# Nanobody mutations against a glutathione S-transferase N-terminal domain

An aspartate stands between a leucine and a tyrosine on a helix of the target, a glutathione S-transferase N-terminal domain-containing protein from Neisseriaceae. The binding site spans this helix and nearby strands and loops, and the binder is a nanobody (VHH). All structures and mutation effects described here are computed, not measured.

Target sequence: MKDFTLYTVPQSRGGMVLWMLEECGADYDTVVLSYDSVKSLDYLAVNPMGKVPALKHRGQVLTESAAIVTYLAEQFPEKNLIPAVGSEERGQYYR

Starting nanobody: QVQLVESGGGLVQPGRSLRLSCAASGYTVSNYIMAWYRQAPGKQRELVASIDDYGRLLYADSVKGRFTISRDNGKNTVYLQMNSLKPEDTAVYYCNVVFDPYWGQGTQVTVSS

Co-folded model of the target and the binder:
């Protein structure tokens, strides 16, 4: 079992999270859902909100692409992916 | 090596109860989203109940109020208590990690007069 699992649909903000997982060198799997599958009981068992993208790590399911990218940056501090202190452009974490 | 072994199925009359067991080896069930699925002849396999790694539960509407999923971390085992069984509950029941593509043999439940 991989350390992280990304749940996403095609042509979505999940691509930003996928890019970040690659930048971190994370050990991850991807589950690509159809738009109908986001409402399935299988996916609701993972994420009761039924939203994508979602990242599962160590029993936690995180949603919102910006929050997920920030979380990943914090999990790999040696990669120095967090912008300098005092920046209002926290979106730059999404390199 | 990961294995999930289902047991506890059988032939019962409508209105009776059965308890299914899912014994896991090779990983810790409390670290995964565990689910019971069922597949009736000619139908697609469907999720009936799940328990996540935080203990959050989910049930299909067709079994809500009759089935209870639970987990014993000490025995590394997941259970499905099935009460008030109906003929439409007849199926092979499988336990699995949600979105894991590898399935065991399952255990047959038959509810018939």
């Amino acid at each position: 079992m991989k350390d992280f699992t990304l749940y996403t649909v095609p042509q979505s903000r999940g691509g930003m999270v996928l890019w970040m997982l690659e930048e971190c060198g994370a050990d991850y799997d991807t589950v690509v859902l159809s738009y109908d599958s986001v409402k399935s009981l299988d996916y609701l068992a993972v994420n009761p909100m039924g939203k994508v993208p979602a990242l599962k790590h160590r029993g936690q399911v995180l949603t919102e692409s910006a929050a997920i990218v920030t979380y990943l940056a914090e999990q790999f501090p040696e990669k120095n992916l967090i912008p300098a202190v005092g920046s209002e452009e926290r979106g730059q974490y999404y390199r | 090596q990961v294995q999930l072994v289902e047991s506890g199925g059988g032939l019962v009359q409508p209105g009776r109860s059965l308890r299914l067991s899912c014994a896991a080896s090779g990983y810790t069930v409390s670290n995964y989203i565990m689910a019971w699925y069922r597949q009736a002849p000619g139908k697609q396999r469907e999720l009936v109940a799940s328990i996540d790694d935080y203990g959050r539960l989910l049930y299909a509407d067709s079994v809500k109020g009759r089935f209870t999923i639970s987990r014993d971390n000490g025995k590394n085992t997941v259970y499905l208590q099935m009460n008030s069984l109906k003929p439409e509950d007849t199926a092979v029941y499988y336990c699995n990690v949600v979105f894991d593509p590898y399935w065991g043999q399952g255990t047959q439940v038959t509810v018939s007069s």

Residues are numbered sequentially along each chain, without an antibody numbering scheme. The nanobody meets the target through its three variable loops, CDR1 to CDR3, and through framework residues Tyr37 and Leu47, both of which touch target Asp42. Each mutant is made from the best design so far and compared with it.

## 1. Aspartate 53 to glutamate

Binder Asp53, in CDR2, forms a salt bridge with target Lys56. The glutamate mutant is predicted to bind more strongly than the starting design, and the mutation is carried forward. The salt bridge remains. Glutamate has the same charge on a side chain one carbon longer, which may let it meet the lysine with less strain.

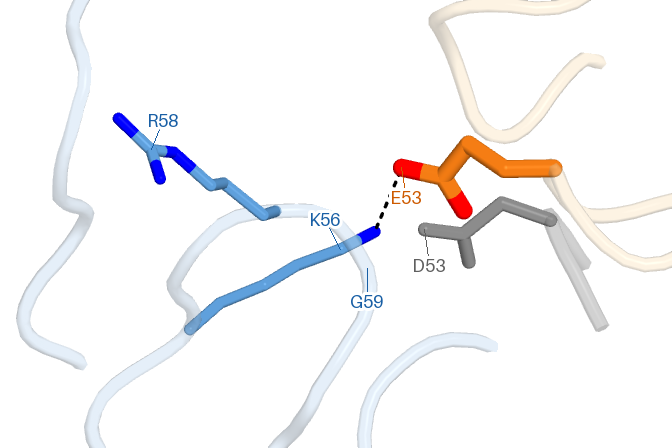
Aspartate 53 to glutamate beside target Lys56, Arg58 and Gly59, with the old side chain gray, the new one orange and target residues blue. Each close-up shows one of several predicted models, with close polar atoms joined by dashes; a bond that most other predictions lack is treated as absent in the text.

## 2. Leucine 58 to aspartate

Binder Leu58, in CDR2, rests against target Leu41, Leu44 and Ala45. Predicted affinity drops sharply, so leucine stays. The mutant has no reliable placement on the target. The likely cause is that a short, charged side chain cannot cover this hydrophobic face of the helix and is costly to remove from water.

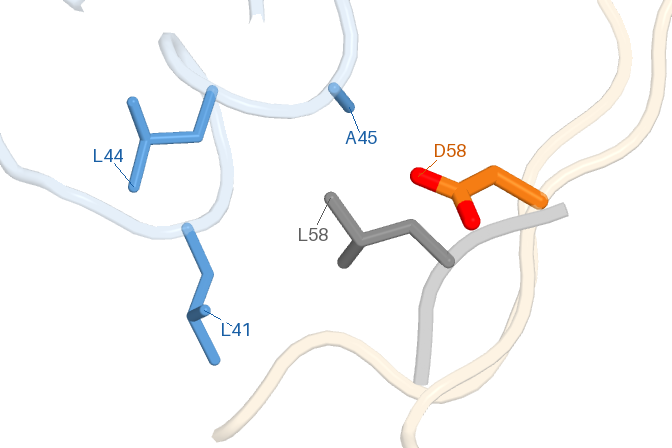
Leucine 58 to aspartate, with target Leu41, Leu44 and Ala45.

## 3. Tyrosine 54 to aspartate and leucine 58 to lysine

In CDR2, binder Tyr54 lies against target Gly59 and hydrogen-bonds to Gln60, while binder Leu58 covers the hydrophobic helix face. Relative to the best design so far, modelled binding deteriorates greatly, and neither mutation is kept. No dependable bound structure emerges. A charge at position 58 is again a plausible cause, but its effect cannot be separated from that of the aspartate at 54.

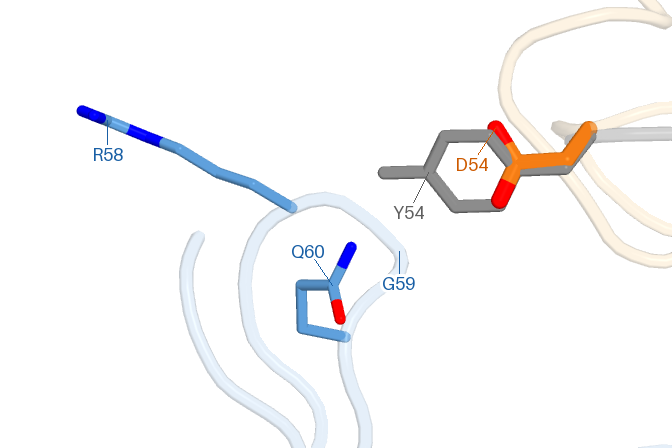
Tyrosine 54 to aspartate, laid onto the earlier design's pose, with target Arg58, Gly59 and Gln60.

## 4. Tyrosine 54 to serine and arginine 56 to phenylalanine

Binder Tyr54 touches target Gly59 and Gln60. Binder Arg56, also in CDR2, lay against target Pro48 in the starting design but has no consistent partner at this stage. The pair is a large predicted setback and is discarded. The complex cannot be modelled with confidence, and the earlier contacts do not reveal whether the smaller residue at 54, the uncharged ring at 56 or both are responsible.

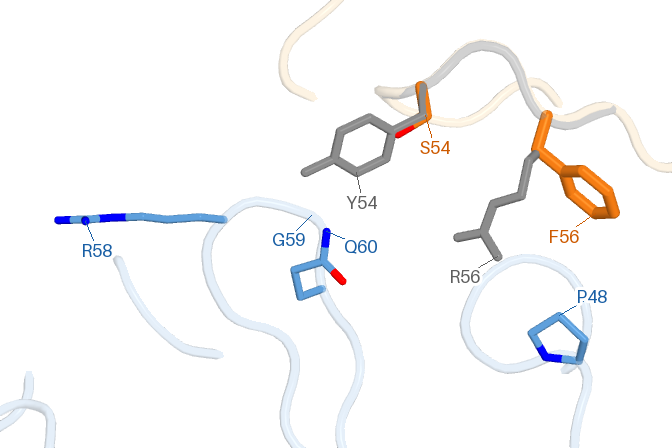
Tyrosine 54 to serine and arginine 56 to phenylalanine, laid onto the earlier design's pose, with target Pro48, Arg58, Gly59 and Gln60.

## 5. Phenylalanine 99 to tryptophan

Binder Phe99, in CDR3, sits in a pocket formed by target Tyr7, Val31, Leu33, Asp42, Tyr43 and Val46. Tryptophan makes the nanobody far less sticky toward the target in the prediction, and is not kept. The binding orientation becomes uncertain. Tryptophan's chemistry should suit this mostly hydrophobic pocket, so the trouble is probably the width of its fused rings.

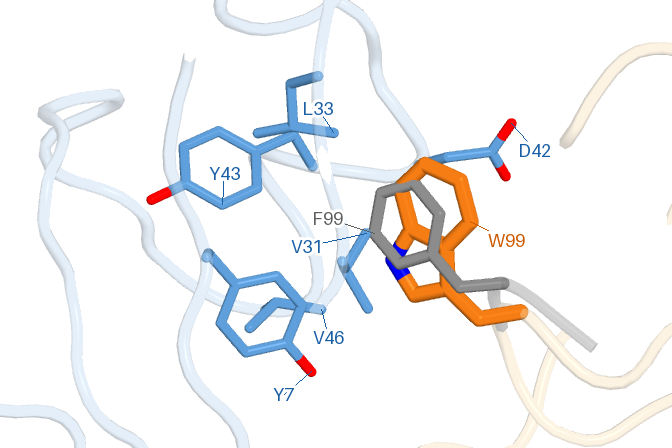
Phenylalanine 99 to tryptophan, with target Tyr7, Val31, Leu33, Asp42, Tyr43 and Val46.

## 6. Serine 50 to asparagine and glutamate 53 to glutamine

In CDR2, binder Ser50 only grazes target Ala45, and binder Glu53 pairs with target Lys56. This mutant's predicted binding is much weaker than that of the best design so far, so both mutations are dropped. It finds no convincing position on the target. Neutral glutamine cannot form a salt bridge, and asparagine may crowd the helix. Either could account for the loss.

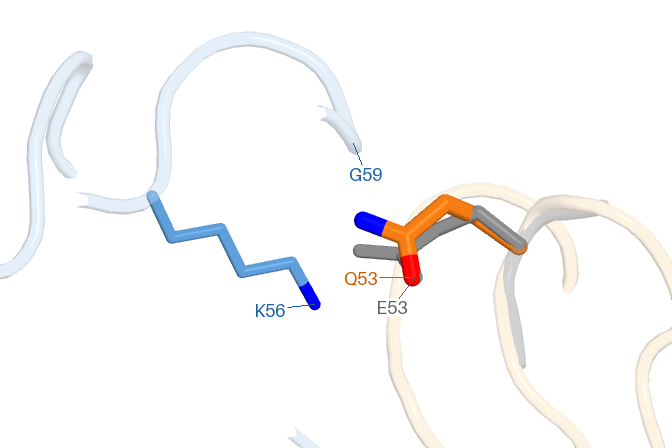
Glutamate 53 to glutamine, laid onto the earlier design's pose, with target Lys56 and Gly59.

## 7. Aspartate 52 to asparagine

Binder Asp52, in CDR2, makes no lasting contact with the target. Predicted affinity goes up, and this mutant becomes the best design so far. Asn52 has no regular target partner either, but binder Arg56 returns to target Pro48. Removing the negative charge may free that arginine or adjust the loop, although the contacts do not establish a mechanism.

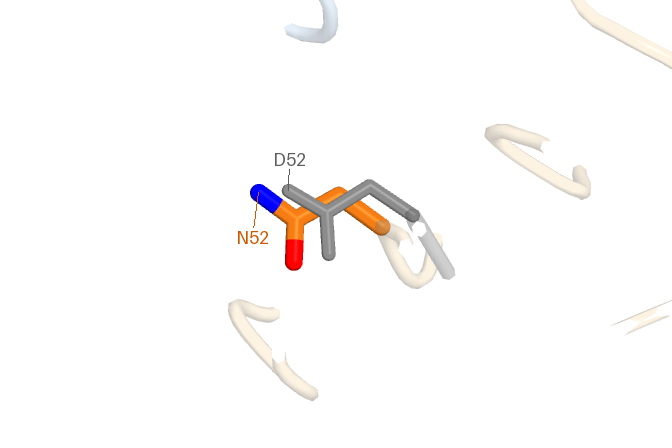
Aspartate 52 to asparagine, with no target residue close enough to be drawn.

## 8. Glutamate 53 to lysine

Binder Glu53 supplies the negative half of the salt bridge with target Lys56. With lysine, computed binding deteriorates severely, so glutamate stays. The prediction yields no trustworthy complex. An attraction has probably become a repulsion, with target Arg58 adding further positive charge nearby. This fits the tolerance of both acidic residues at position 53.

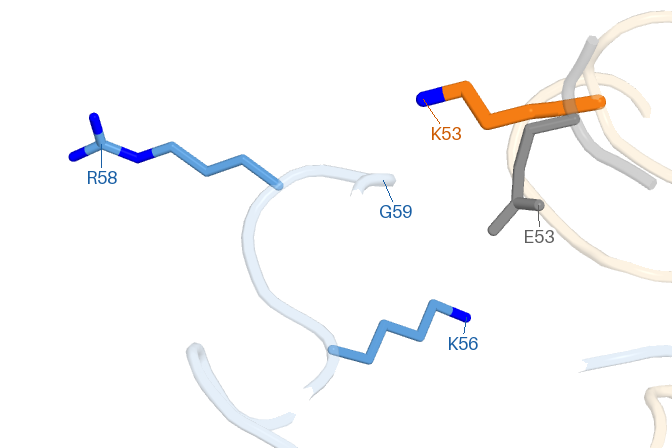
Glutamate 53 to lysine, with target Lys56, Arg58 and Gly59.

## 9. Tyrosine 54 to arginine

Binder Tyr54 now rests on target Gly59 and hydrogen-bonds to its backbone. The mutation is roughly neutral for predicted binding, and tyrosine is retained. Arg54 just brushes target Gly59 and Gln60, which suggests that the ring and its hydrogen bond are dispensable. Short side chains could still be unsuitable here, since aspartate and serine were tried only alongside other mutations.

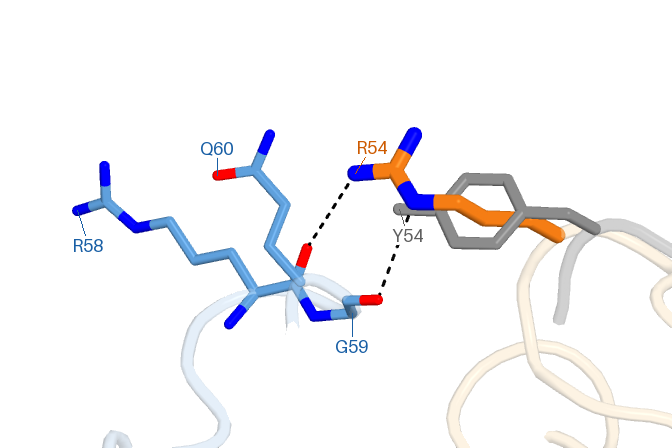
Tyrosine 54 to arginine, with target Arg58, Gly59 and Gln60.

## 10. Tyrosine 32 to valine and phenylalanine 99 to tyrosine

Binder Tyr32, in CDR1, touches target Met1, and binder Phe99 fills the pocket between the helix and strands. Together the mutations make the nanobody stickier toward the target in the model, and both are carried forward.

Val32 still touches Met1. Tyr99 keeps the pocket contacts and adds a hydrogen bond to the backbone of target Tyr43, while binder Leu58 regains a contact with target Ala45 that had lapsed. A hydroxyl that finds a partner without widening the ring is an attractive explanation, but neither mutation is tested alone, so the gain belongs to the pair.

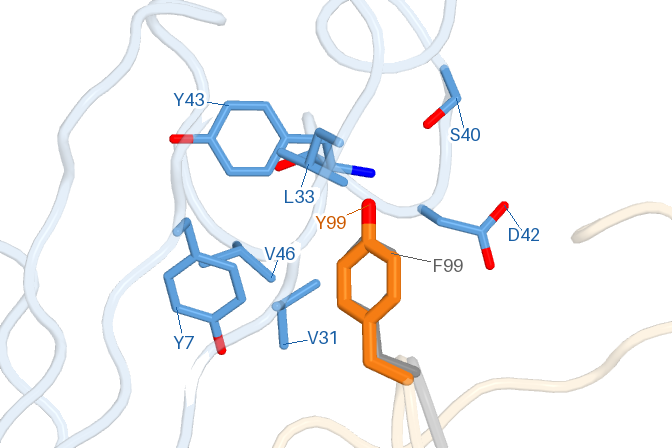
Phenylalanine 99 to tyrosine, with target Tyr7, Val31, Leu33, Ser40, Asp42, Tyr43 and Val46.

## 11. Tyrosine 99 to histidine

Binder Tyr99 fills the pocket and hydrogen-bonds to the backbone of target Tyr43. The histidine mutant is expected to bind more weakly than the best design so far and is set aside. His99 still touches target Tyr7, Val31, Asp42 and Tyr43, but loses Leu33, Val46 and the hydrogen bond. Its smaller, more polar ring appears to fill the space only partly.

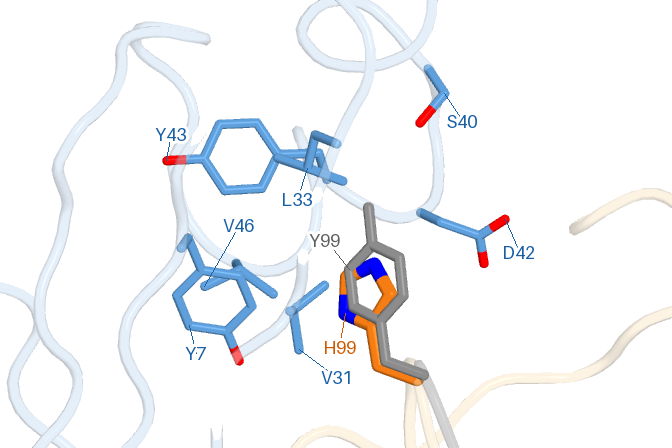
Tyrosine 99 to histidine, with target Tyr7, Val31, Leu33, Ser40, Asp42, Tyr43 and Val46.

## 12. Tyrosine 99 to aspartate

The ring of binder Tyr99 lies against target Val31, Leu33 and Val46, with Asp42 alongside. Predicted affinity falls steeply, and aspartate is rejected. No well-defined binding arrangement remains. Aspartate probably leaves much of the pocket empty while bringing a negative charge close to that of target Asp42.

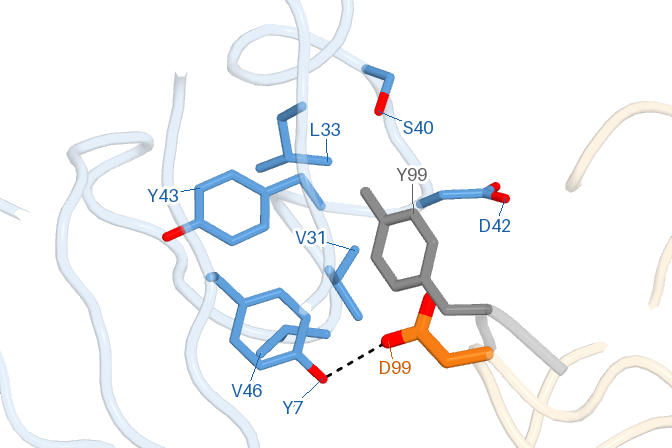
Tyrosine 99 to aspartate, with target Tyr7, Val31, Leu33, Ser40, Asp42, Tyr43 and Val46.

## 13. Tyrosine 99 to arginine

Binder Tyr99 touches acidic Asp42 as well as the target pocket's nonpolar walls. With arginine, modelled binding deteriorates heavily, so tyrosine stays. The nanobody's placement is again unreliable. Any attraction to Asp42 seems too little to pay for burying a long, charged side chain, and the pocket appears to suit neither sign of charge.

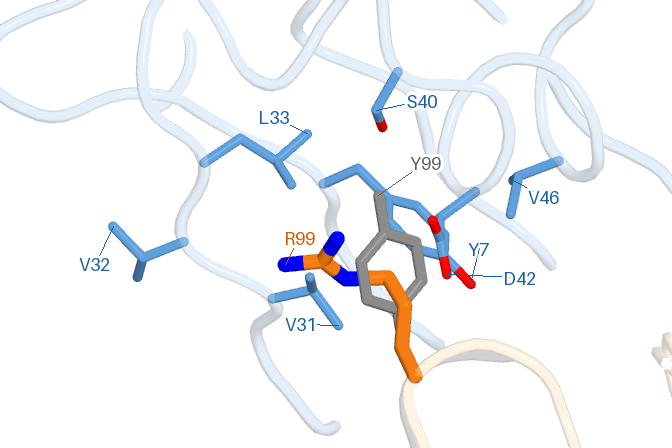
Tyrosine 99 to arginine, laid onto the earlier design's pose, with target Tyr7, Val31, Val32, Leu33, Ser40, Asp42 and Val46.

## 14. Threonine 28 to isoleucine

Binder Thr28, in CDR1, has no persistent contact with the target. The prediction amounts to a neutral change, and threonine is retained. Ile28 also stays clear of the target, so its added hydrophobic surface presumably has nothing to cover.

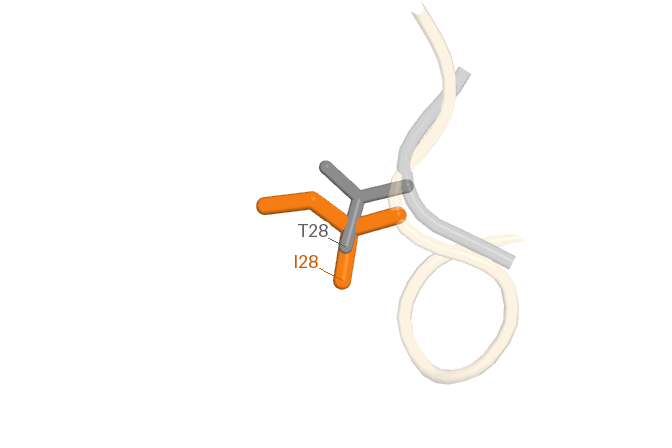
Threonine 28 to isoleucine, with no target residue near enough to be drawn.

## 15. Asparagine 31 to leucine

Binder Asn31, also in CDR1, has no stable partner on the target. Leucine leaves the nanobody about as sticky as before in the prediction and is not adopted. Leu31 gains no steady contact, suggesting that polarity matters little at a position outside the interface.

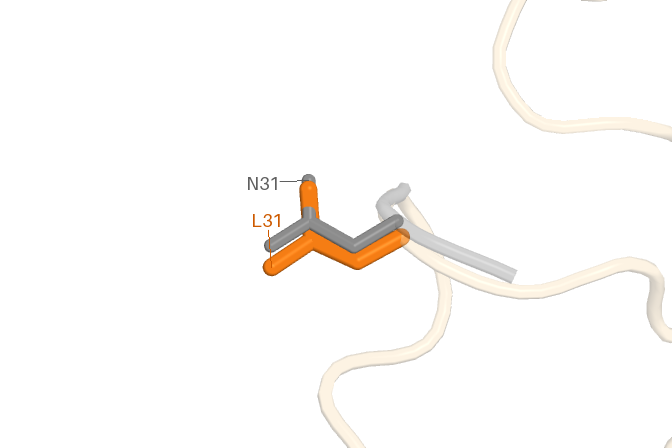
Asparagine 31 to leucine, with no target residue within drawing range.

## 16. Serine 50 to lysine

Binder Ser50 makes only light contact with target Ala45. The lysine mutant's predicted binding is far weaker than that of the best design so far, and serine stays. No credible complex is obtained. The light contact may conceal a tight space against the helix, with little room for extra bulk or charge. That would also fit the result of the double mutant containing Asn50.

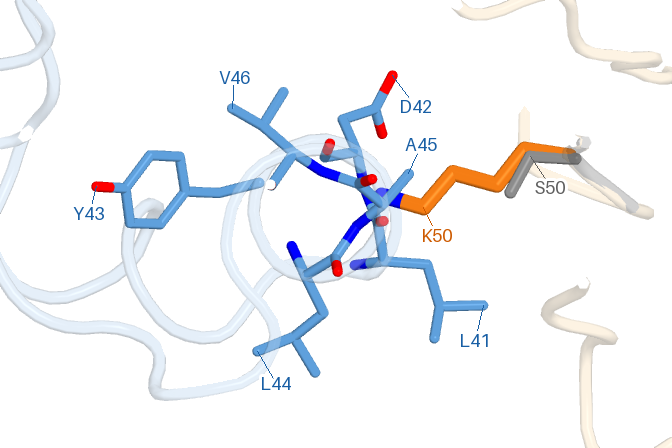
Serine 50 to lysine, laid onto the earlier design's pose, with target Leu41, Asp42, Tyr43, Leu44, Ala45 and Val46.

## The resulting design

The best design overall is mutant 10, which carries tyrosine 32 to valine, aspartate 52 to asparagine, aspartate 53 to glutamate and phenylalanine 99 to tyrosine. It is predicted to bind far better than the starting nanobody, though its modelled interface is only moderately confident.

Final sequence: QVQLVESGGGLVQPGRSLRLSCAASGYTVSNVIMAWYRQAPGKQRELVASINEYGRLLYADSVKGRFTISRDNGKNTVYLQMNSLKPEDTAVYYCNVVYDPYWGQGTQVTVSS

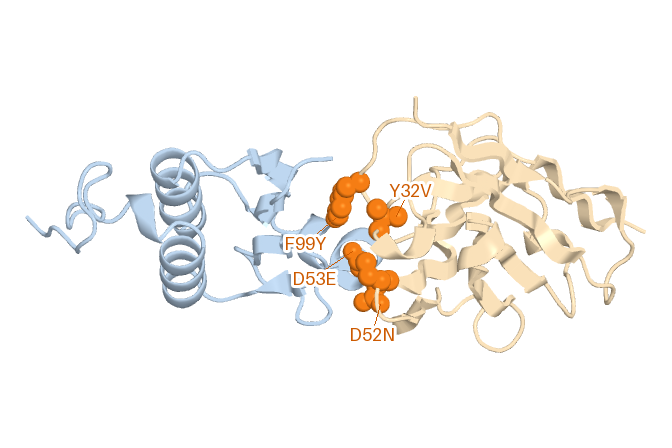
The whole final complex, with the target pale blue, the binder pale orange and side chains that differ from the start as orange spheres.

## What the target wants from a binder

The predictions favor a six-membered aromatic ring at binder position 99, in the pocket beside target Tyr43, where tyrosine can also hydrogen-bond to the backbone. They favor an acid at 53, preferably glutamate, facing target Lys56, and hydrophobic leucine at 58, against target Leu41, Leu44 and Ala45. Small serine suits position 50, and neutral asparagine is preferred to aspartate at 52.

Binder Ile33, Tyr37, Leu47 and Val98 also contact the target helix, but are never varied. Binder Arg56 ends up against target Pro48 and hydrogen-bonded to the Ala45 backbone, though its own contribution is not isolated. Position 54 tolerates arginine, and added hydrophobicity at 28 or 31 brings no predicted gain.

The predictions argue against tryptophan, histidine or a charged residue at 99, a positive charge at 53, a charge at 58, and a long, charged side chain at 50.